Researcher: The target is a transposase from Actinomycetes: MAVEFVGIDPSTDRDHCPTVWVDPDAQEILFQGWNPRPETQADCEGTSPANGPVPDNEAIVRLPARMVPMIREACDAIERAQLR

The starting binder is an antibody Fv, numbered sequentially along each chain: VH: QVQLQESGPGLVKPSETLSLTCTVSGGPLLGKHVLNGWIRQPPGKGLEWIGSIVEGGITEYNPSLKSRVTISVDTSKNQFSLKMNSMTAADTAVYYCARLELDIFRLGGRLDVELKVYWGQGTLVTVSS VL: QSALTQPPSVSGAPGQRVAISCTGSSADVPLKASVHWYQQLPRTAPKLLIYGGDERASGVPDRFSGSQSGTSASLVITGLQPEDEADYFCQSLDTDENAQVFGTGTKVTVL

Folding the sequences together gives this model.
């Protein structure tokens, strides 16, 4: 099993929860988050050096600040996997 | 078992700052899936979320109150606190501290969750006018 | 930020079924996060009844049930008992504002 659970938003659970995983074999961190509001989407697209709107195979997601400890844990886990 | 207890003054003068503290017993103050916060209830009315604090000192506040609210932790005393500036008669309410914990456990080949919510008994804060 | 809308009161005789709705500020706007339900007995702190839309908290009788779909959530009490007379609040997260919101509250009266 390649994907490893790191943490989930304690404010919500079950079907609608921001969540963080790591995949050490793929060397990736996986995020589930909320869709951006239209103005947030536009702001991101307007401040990115990448041209044009976000393509269909990419997404912007929102994670609330309370997820930062779990994101940090995921970052640490990926870095440890690289030192192996 | 985790228990929460509010402490602080029951009377605050208009324009002054409310300062409340919540003491957590029976468990650690912080954790990965722990959210501590403050909720108030004016007499005879509904509940209003004030704000929350999580591990790492990260706070979130009700947008309507954000300009005058600060929530903080003191891990040496196992406490988290509320400060609310510029109190008015409209701020008269019962103030609750509350704590959400997600208990995550393995059930066979998958993970499952149980939500626990703890509340203090509440403390009435009256803003004299 | 808007509170979730609940009926102000519902009533029933012992043994009957009552239902409490919880909707966003507009009935056609989807609920974007799980709804939790709390019971508040007179002069007490709230107590968690239902979380994640439909899961009973530990120790809650199975006559309490929750459901959630698209634009609304519902708390149902079957076999209504006198001790169920209380205020009931829904709670969810406004994911656009990242703010916790409570419902307006419903008083359940047992006739």
């Amino acid at each position: 099993m390649a994907v490893e659970f790191v943490g989930i938003d304690p404010s919500t659970d079950r079907d609608h929860c921001p969540t963080v995983w790591v995949d050490p074999d793929a060397q990736e961190i996986l995020f589930q988050g909320w869709n951006p509001r239209p103005e947030t989407q536009a702001d991101c697209e307007g401040t990115s050096p990448a041209n044009g709107p976000v393509p269909d195979n990419e997404a912007i997601v929102r994670l609330p600040a309370r997820m930062v400890p779990m994101i940090r844990e995921a970052c640490d886990a990926i870095e440890r996997a690289q030192l192996r | 078992q985790v228990q929460l207890q509010e402490s602080g003054p029951g009377l605050v003068k208009p324009s002054e700052t409310l300062s409340l503290t919540c003491t957590v017993s029976g468990g650690p103050l912080l954790g990965k899936h722990v959210l501590n916060g403050w909720i108030r209830q004016p007499p005879g009315k509904g509940l209003e979320w004030i704000g929350s604090i999580v591990e790492g000192g990260i706070t979130e506040y009700n947008p309507s109150l954000k300009s005058r609210v600060t929530i903080s932790v003191d891990t040496s005393k196992n406490q988290f606190s509320l400060k609310m500036n510029s109190m008015t008669a409209a701020d008269t309410a019962v103030y609750y501290c509350a704590r959400l914990e997600l208990d995550i456990f393995r059930l066979g080949g998958r993970l499952d969750v149980e939500l626990k919510v703890y509340w203090g008994q509440g403390t009435l804060v009256t803003v004299s006018s | 930020q808007s509170a979730l809308t609940q009926p102000p009161s519902v009533s029933g005789a012992p043994g009957q079924r009552v239902a409490i709705s919880c909707t966003g500020s507009s009935a056609d706007v989807p609920l974007k996060a799980s709804v939790h339900w709390y019971q508040q007995l007179p002069r007490t702190a709230p107590k968690l009844l239902i979380y994640g839309g439909d899961e009973r908290a530990s120790g809650v009788p199975d006559r309490f049930s929750g459901s959630q779909s698209g634009t609304s959530a519902s708390l149902v009490i079957t076999g209504l008992q006198p001790e169920d007379e209380a205020d009931y609040f829904c709670q969810s997260l406004d994911t656009d504002e990242n703010a916790q919101v409570f419902g307006t509250g419903t008083k359940v009266t047992v006739l």

What does the site look like?

Modeller: It centres on the target's D9 to H16 loop, including the charged run D13, R14, D15. Around it lie a strand bearing F5 and I8, loop residue W34, and a helical stretch bearing R66. All structures and binding changes here are computed predictions, not observations.

Researcher: With heavy-chain L to T at position 102 and light-chain G to R at position 52, does the binder hold on as well as before?

Modeller: No, it is predicted to hold less well. In the starting template, the CDR-H3 leucine rests against target P10 and the CDR-L2 glycine grazes target D13. The mutant cannot be placed reliably, so contacts cannot explain the loss.

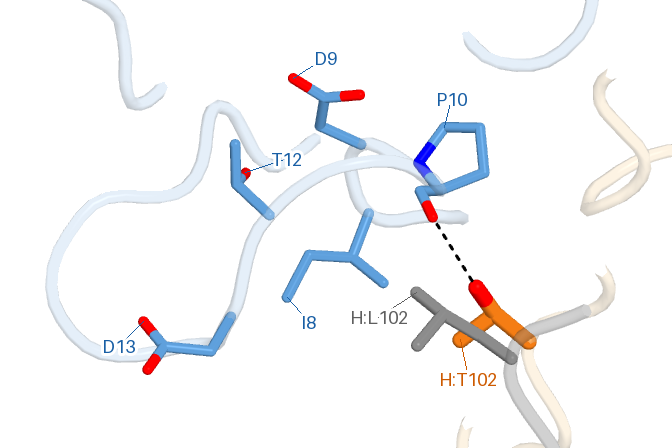
Heavy-chain L to T at position 102 near target P10 and D13, with the old side chain gray, the new orange and target residues blue. The close-ups each come from a single predicted structure, whose polar contacts are dashed; only those that persist from model to model count as bonds in the text.

Researcher: Do heavy-chain L to R at position 100 and light-chain Y to R at position 51 tend to improve or spoil binding?

Modeller: They are predicted to improve it, and this mutant becomes the template. Both old residues only brush the target. The CDR-H3 arginine hydrogen-bonds to the backbone of target P10 and T12, while the light-chain framework arginine forms a salt bridge with target D13. These gains probably outweigh the latter's closeness to positive target R14.

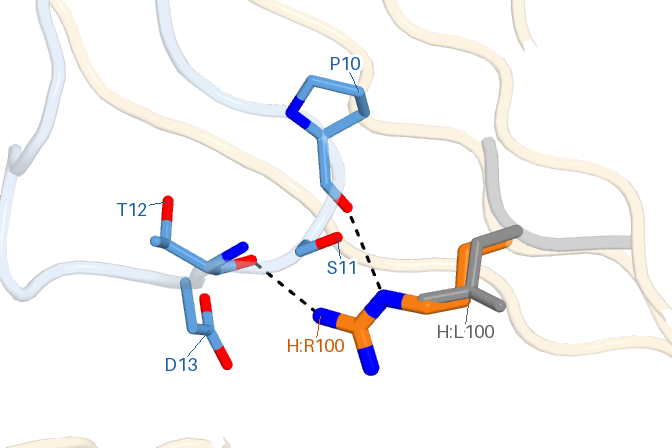
Heavy-chain L to R at position 100 beside target P10 to D13.

Researcher: Take heavy-chain E to Q at position 60 and V to W at position 113, with light-chain G to R at position 52 and T to Y at position 95. Tighter, looser or the same?

Modeller: Looser, by prediction, so the template stays. Glutamine reduces a salt bridge with target R66 to a hydrogen bond. The new arginine brings positive charge near target R14, and light-chain R51 loses its bridge to target D13. Tryptophan reaches target I8 and D13, and tyrosine keeps threonine's contacts, so poorer charge pairing is a plausible cause.

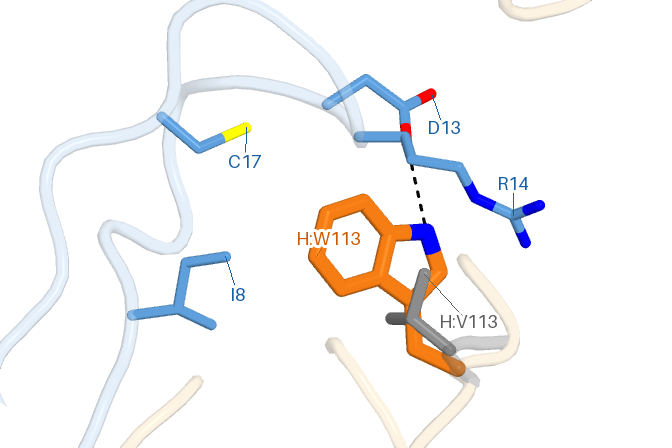
Heavy-chain V to W at position 113 with target I8, D13 and R14.

Researcher: Would heavy-chain H to V at position 33 and L to E at position 102 make the binder better?

Modeller: Probably not; predicted binding is far worse. The CDR-H1 histidine lies against target F5 and I8 and hydrogen-bonds to the I8 backbone, whereas valine hardly reaches the target. Glutamate still touches target P10 but sits near negative D13. Lost anchoring and repulsion may both contribute.

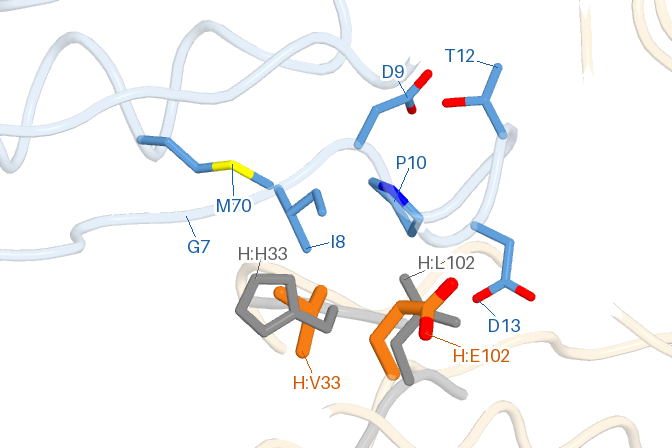
Heavy-chain H to V at position 33 and L to E at position 102 near target I8, P10 and D13.

Researcher: Hypothetically, would heavy-chain H to Q at position 33 and L to V at position 102 be worse or better?

Modeller: Worse than the template, as modelled. Glutamine keeps the bond to target I8 but not the packing against F5 and I8. Valine still meets target P10, yet heavy-chain R100 loses both backbone bonds. Shape seems to matter alongside hydrogen bonding.

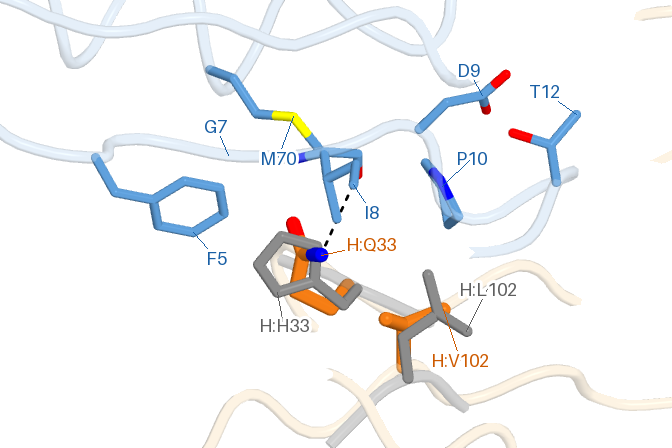
Heavy-chain H to Q at position 33 and L to V at position 102 near target F5, I8 and P10.

Researcher: Can light-chain G to P at position 52, G to F at position 53, T to I at position 95 and N to D at position 98 be regarded as beneficial?

Modeller: Yes, the set is predicted to help, and all four enter the template. In CDR-L2, proline presses against target D13, and phenylalanine covers target R14 and D15, where glycine has no lasting contact. In CDR-L3, isoleucine adds target H16 while keeping W34, and aspartate turns a hydrogen bond with target R66 into a salt bridge. No single replacement can take the credit.

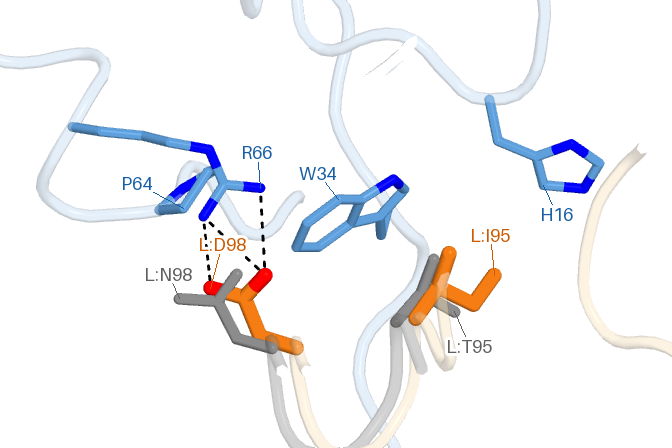
Light-chain N to D at position 98 and T to I at position 95 with target H16, W34 and R66.

Researcher: Does it hold on as well with heavy-chain V to L at position 54, I to T at position 58 and L to T at position 115, plus light-chain S to P at position 34?

Modeller: No, its predicted hold is far weaker. Heavy-chain T58 gives up isoleucine's nonpolar contacts with target V68 and P69, and proline loses serine's hydrogen bonds to target D15. Heavy-chain L54 reaches target P10 and heavy-chain T115 bonds to target D13, apparently without compensating.

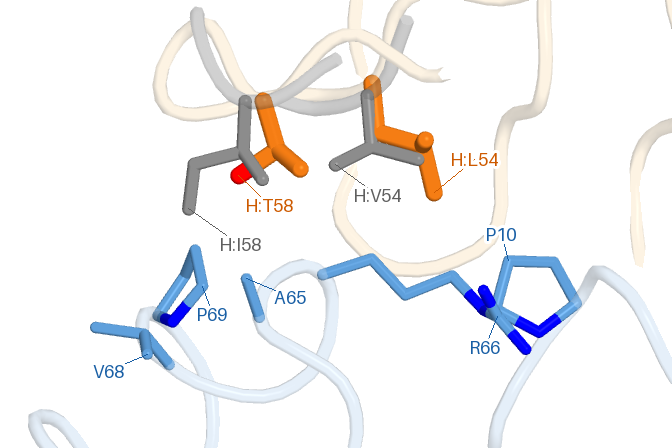
Heavy-chain I to T at position 58 and V to L at position 54 near target R66, V68 and P69.

Researcher: Do heavy-chain E to G at position 55 and light-chain P to G at position 52, E to L at position 55 and D to N at position 98 improve or spoil binding?

Modeller: They are expected to spoil it. The light-chain replacements remove salt bridges to target R14 and R66, along with proline's packing against target D13, which may explain the decline. Heavy-chain position 55 only skims target P69 either way.

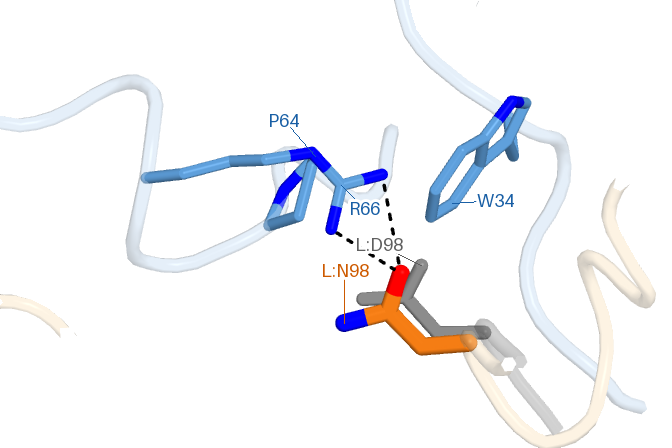
Light-chain D to N at position 98 beside target W34 and R66.

Researcher: Give a verdict on heavy-chain V to T at position 54 and I to F at position 58: tighter, looser or the same?

Modeller: Tighter, as computed, making this the template. In CDR-H2, threonine touches target R66 as valine does. Phenylalanine keeps target A65, V68 and P69 and adds R66, suggesting that a broad nonpolar ring suits this helical surface, although its effect is not isolated.

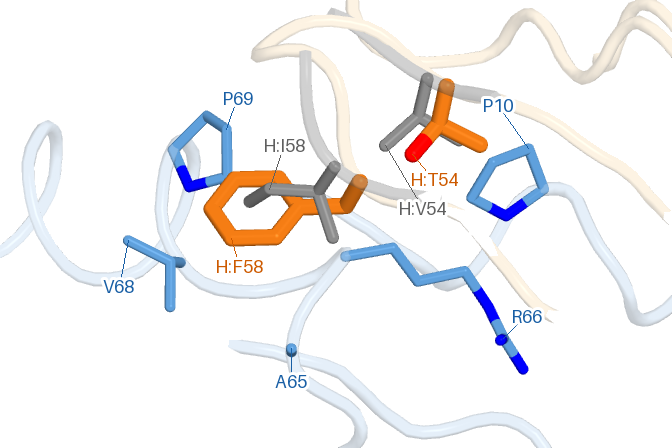
Heavy-chain I to F at position 58 and V to T at position 54 with target A65, R66, V68 and P69.

Researcher: Would heavy-chain E to Q at position 60 and I to M at position 104 make it better?

Modeller: Probably not; predicted binding is about unchanged, and the template stays. Glutamate now scarcely meets target R66, so there may be little to lose. Glutamine bonds to target S11 and methionine extends from target F5 to I8, without evident benefit.

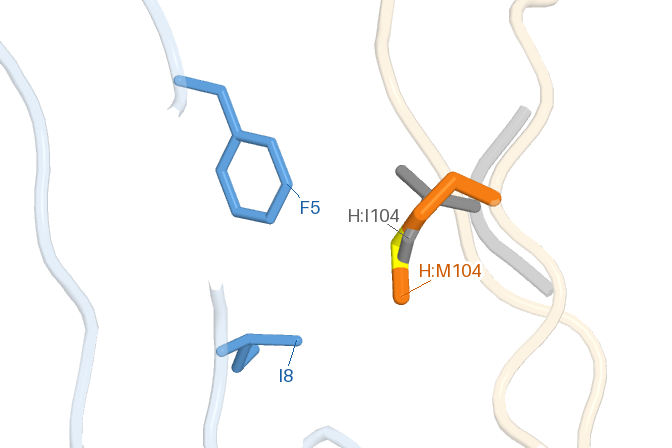
Heavy-chain I to M at position 104 beside target F5 and I8.

Researcher: Would heavy-chain R to K at position 100 and V to I at position 113 make binding worse or better?

Modeller: Neither, by prediction, so they are not kept. Lysine bonds to the backbone of target S11 instead of P10 and T12, and isoleucine meets target R14 as valine does. Each seems to preserve its predecessor's role.

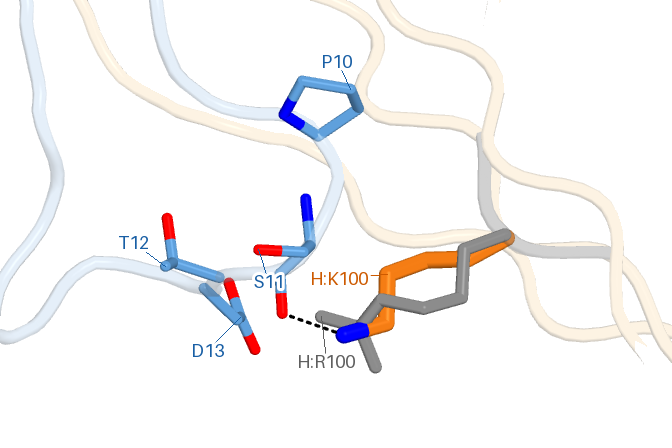
Heavy-chain R to K at position 100 near target P10, S11 and T12.

Researcher: Are light-chain R to Y at position 51 and A to P at position 57 beneficial?

Modeller: No, they are predicted to be detrimental. Tyrosine forfeits the salt bridge with target D13. Position 57 makes no stable contact either way, so the bridge is the likelier cause, though proline could act indirectly.

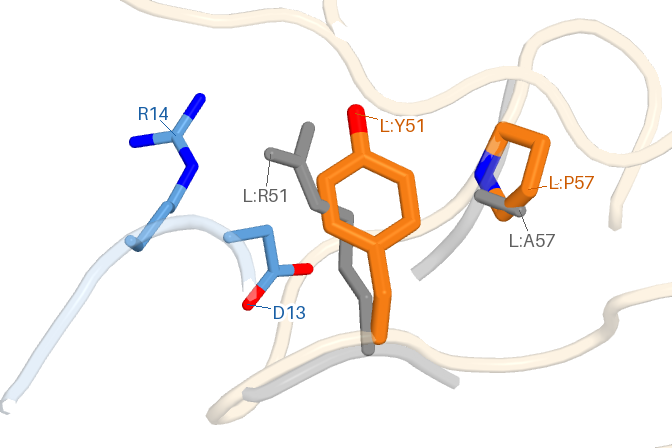
Light-chain R to Y at position 51 and A to P at position 57 with target D13 and R14.

Researcher: Does it hold on as well with heavy-chain F to R at position 58 and I to W at position 104, plus light-chain P to D at position 52 and D to L at position 98?

Modeller: No, the prediction is far worse. The template residues engage the target's helical patch, F5, D13 and R66, respectively. The mutant has no trustworthy modelled arrangement, so its contacts are unknown.

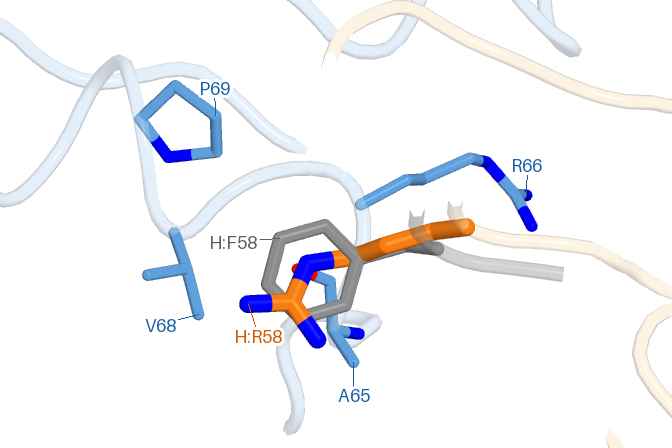
Heavy-chain F to R at position 58 with target A65, R66, V68 and P69.

Researcher: Do heavy-chain L to H at position 115 and light-chain S to Y at position 34 tend to improve or spoil binding?

Modeller: They spoil it, as modelled. Histidine adds a hydrogen bond to target D13, but tyrosine lies against target R14 and D15 without serine's bonds. Heavy-chain R100 also loses its backbone bonds, and heavy-chain D112 its bridge to target R14, so the larger side chains may unsettle the interface.

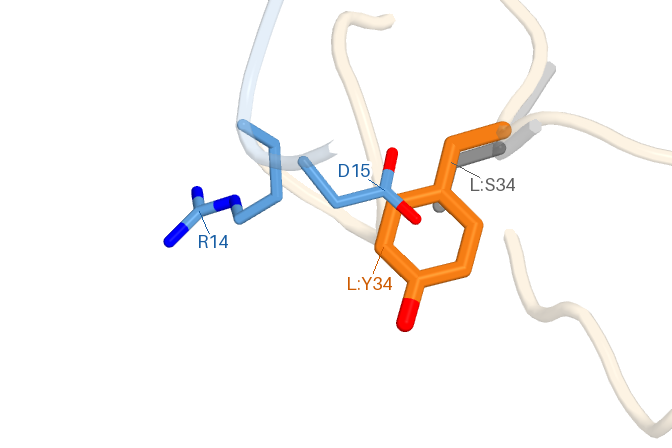
Light-chain S to Y at position 34 beside target R14 and D15.

Researcher: And heavy-chain V to S at position 34 with light-chain F to S at position 53: tighter, looser or the same?

Modeller: Looser, by prediction. Heavy-chain position 34 only grazes target P10 either way. Light-chain S53 trades the ring's packing against target R14 and D15 for a hydrogen bond to D15, apparently a poor exchange.

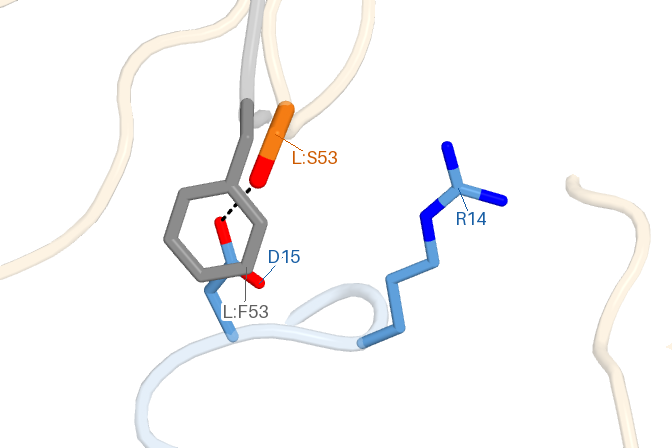
Light-chain F to S at position 53 beside target R14 and D15.

Researcher: Which design comes out best?

Modeller: The one carrying heavy-chain T54, F58 and R100 with light-chain R51, P52, F53, I95 and D98. It is predicted to be far better than the start, with a confidently modelled interface.

Its sequence is: VH: QVQLQESGPGLVKPSETLSLTCTVSGGPLLGKHVLNGWIRQPPGKGLEWIGSITEGGFTEYNPSLKSRVTISVDTSKNQFSLKMNSMTAADTAVYYCARRELDIFRLGGRLDVELKVYWGQGTLVTVSS VL: QSALTQPPSVSGAPGQRVAISCTGSSADVPLKASVHWYQQLPRTAPKLLIRPFDERASGVPDRFSGSQSGTSASLVITGLQPEDEADYFCQSLDIDEDAQVFGTGTKVTVL

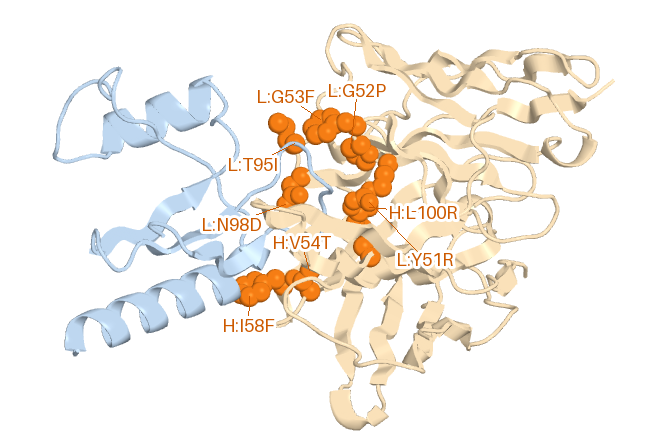
The final complex, with target pale blue, binder pale orange and side chains differing from the start as orange spheres.

Researcher: What does this target want from a binder?

Modeller: Along the target's loop, the predictions favor a long, positive hydrogen-bond donor at heavy-chain position 100 and a small polar serine at light-chain position 34. They favor opposite charges: light-chain R51 for target D13, light-chain D98 for target R66, and light-chain E55 and heavy-chain D112 for target R14.

For packing, they favor heavy-chain H33 on the strand, F58 on the helix and L102 on target P10, with light-chain P52, F53 and I95 along the loop. They disfavor acid beside target D13, broken salt bridges, and small polar residues in place of nonpolar packing. Since every mutant combines replacements, each single-position preference remains an inference.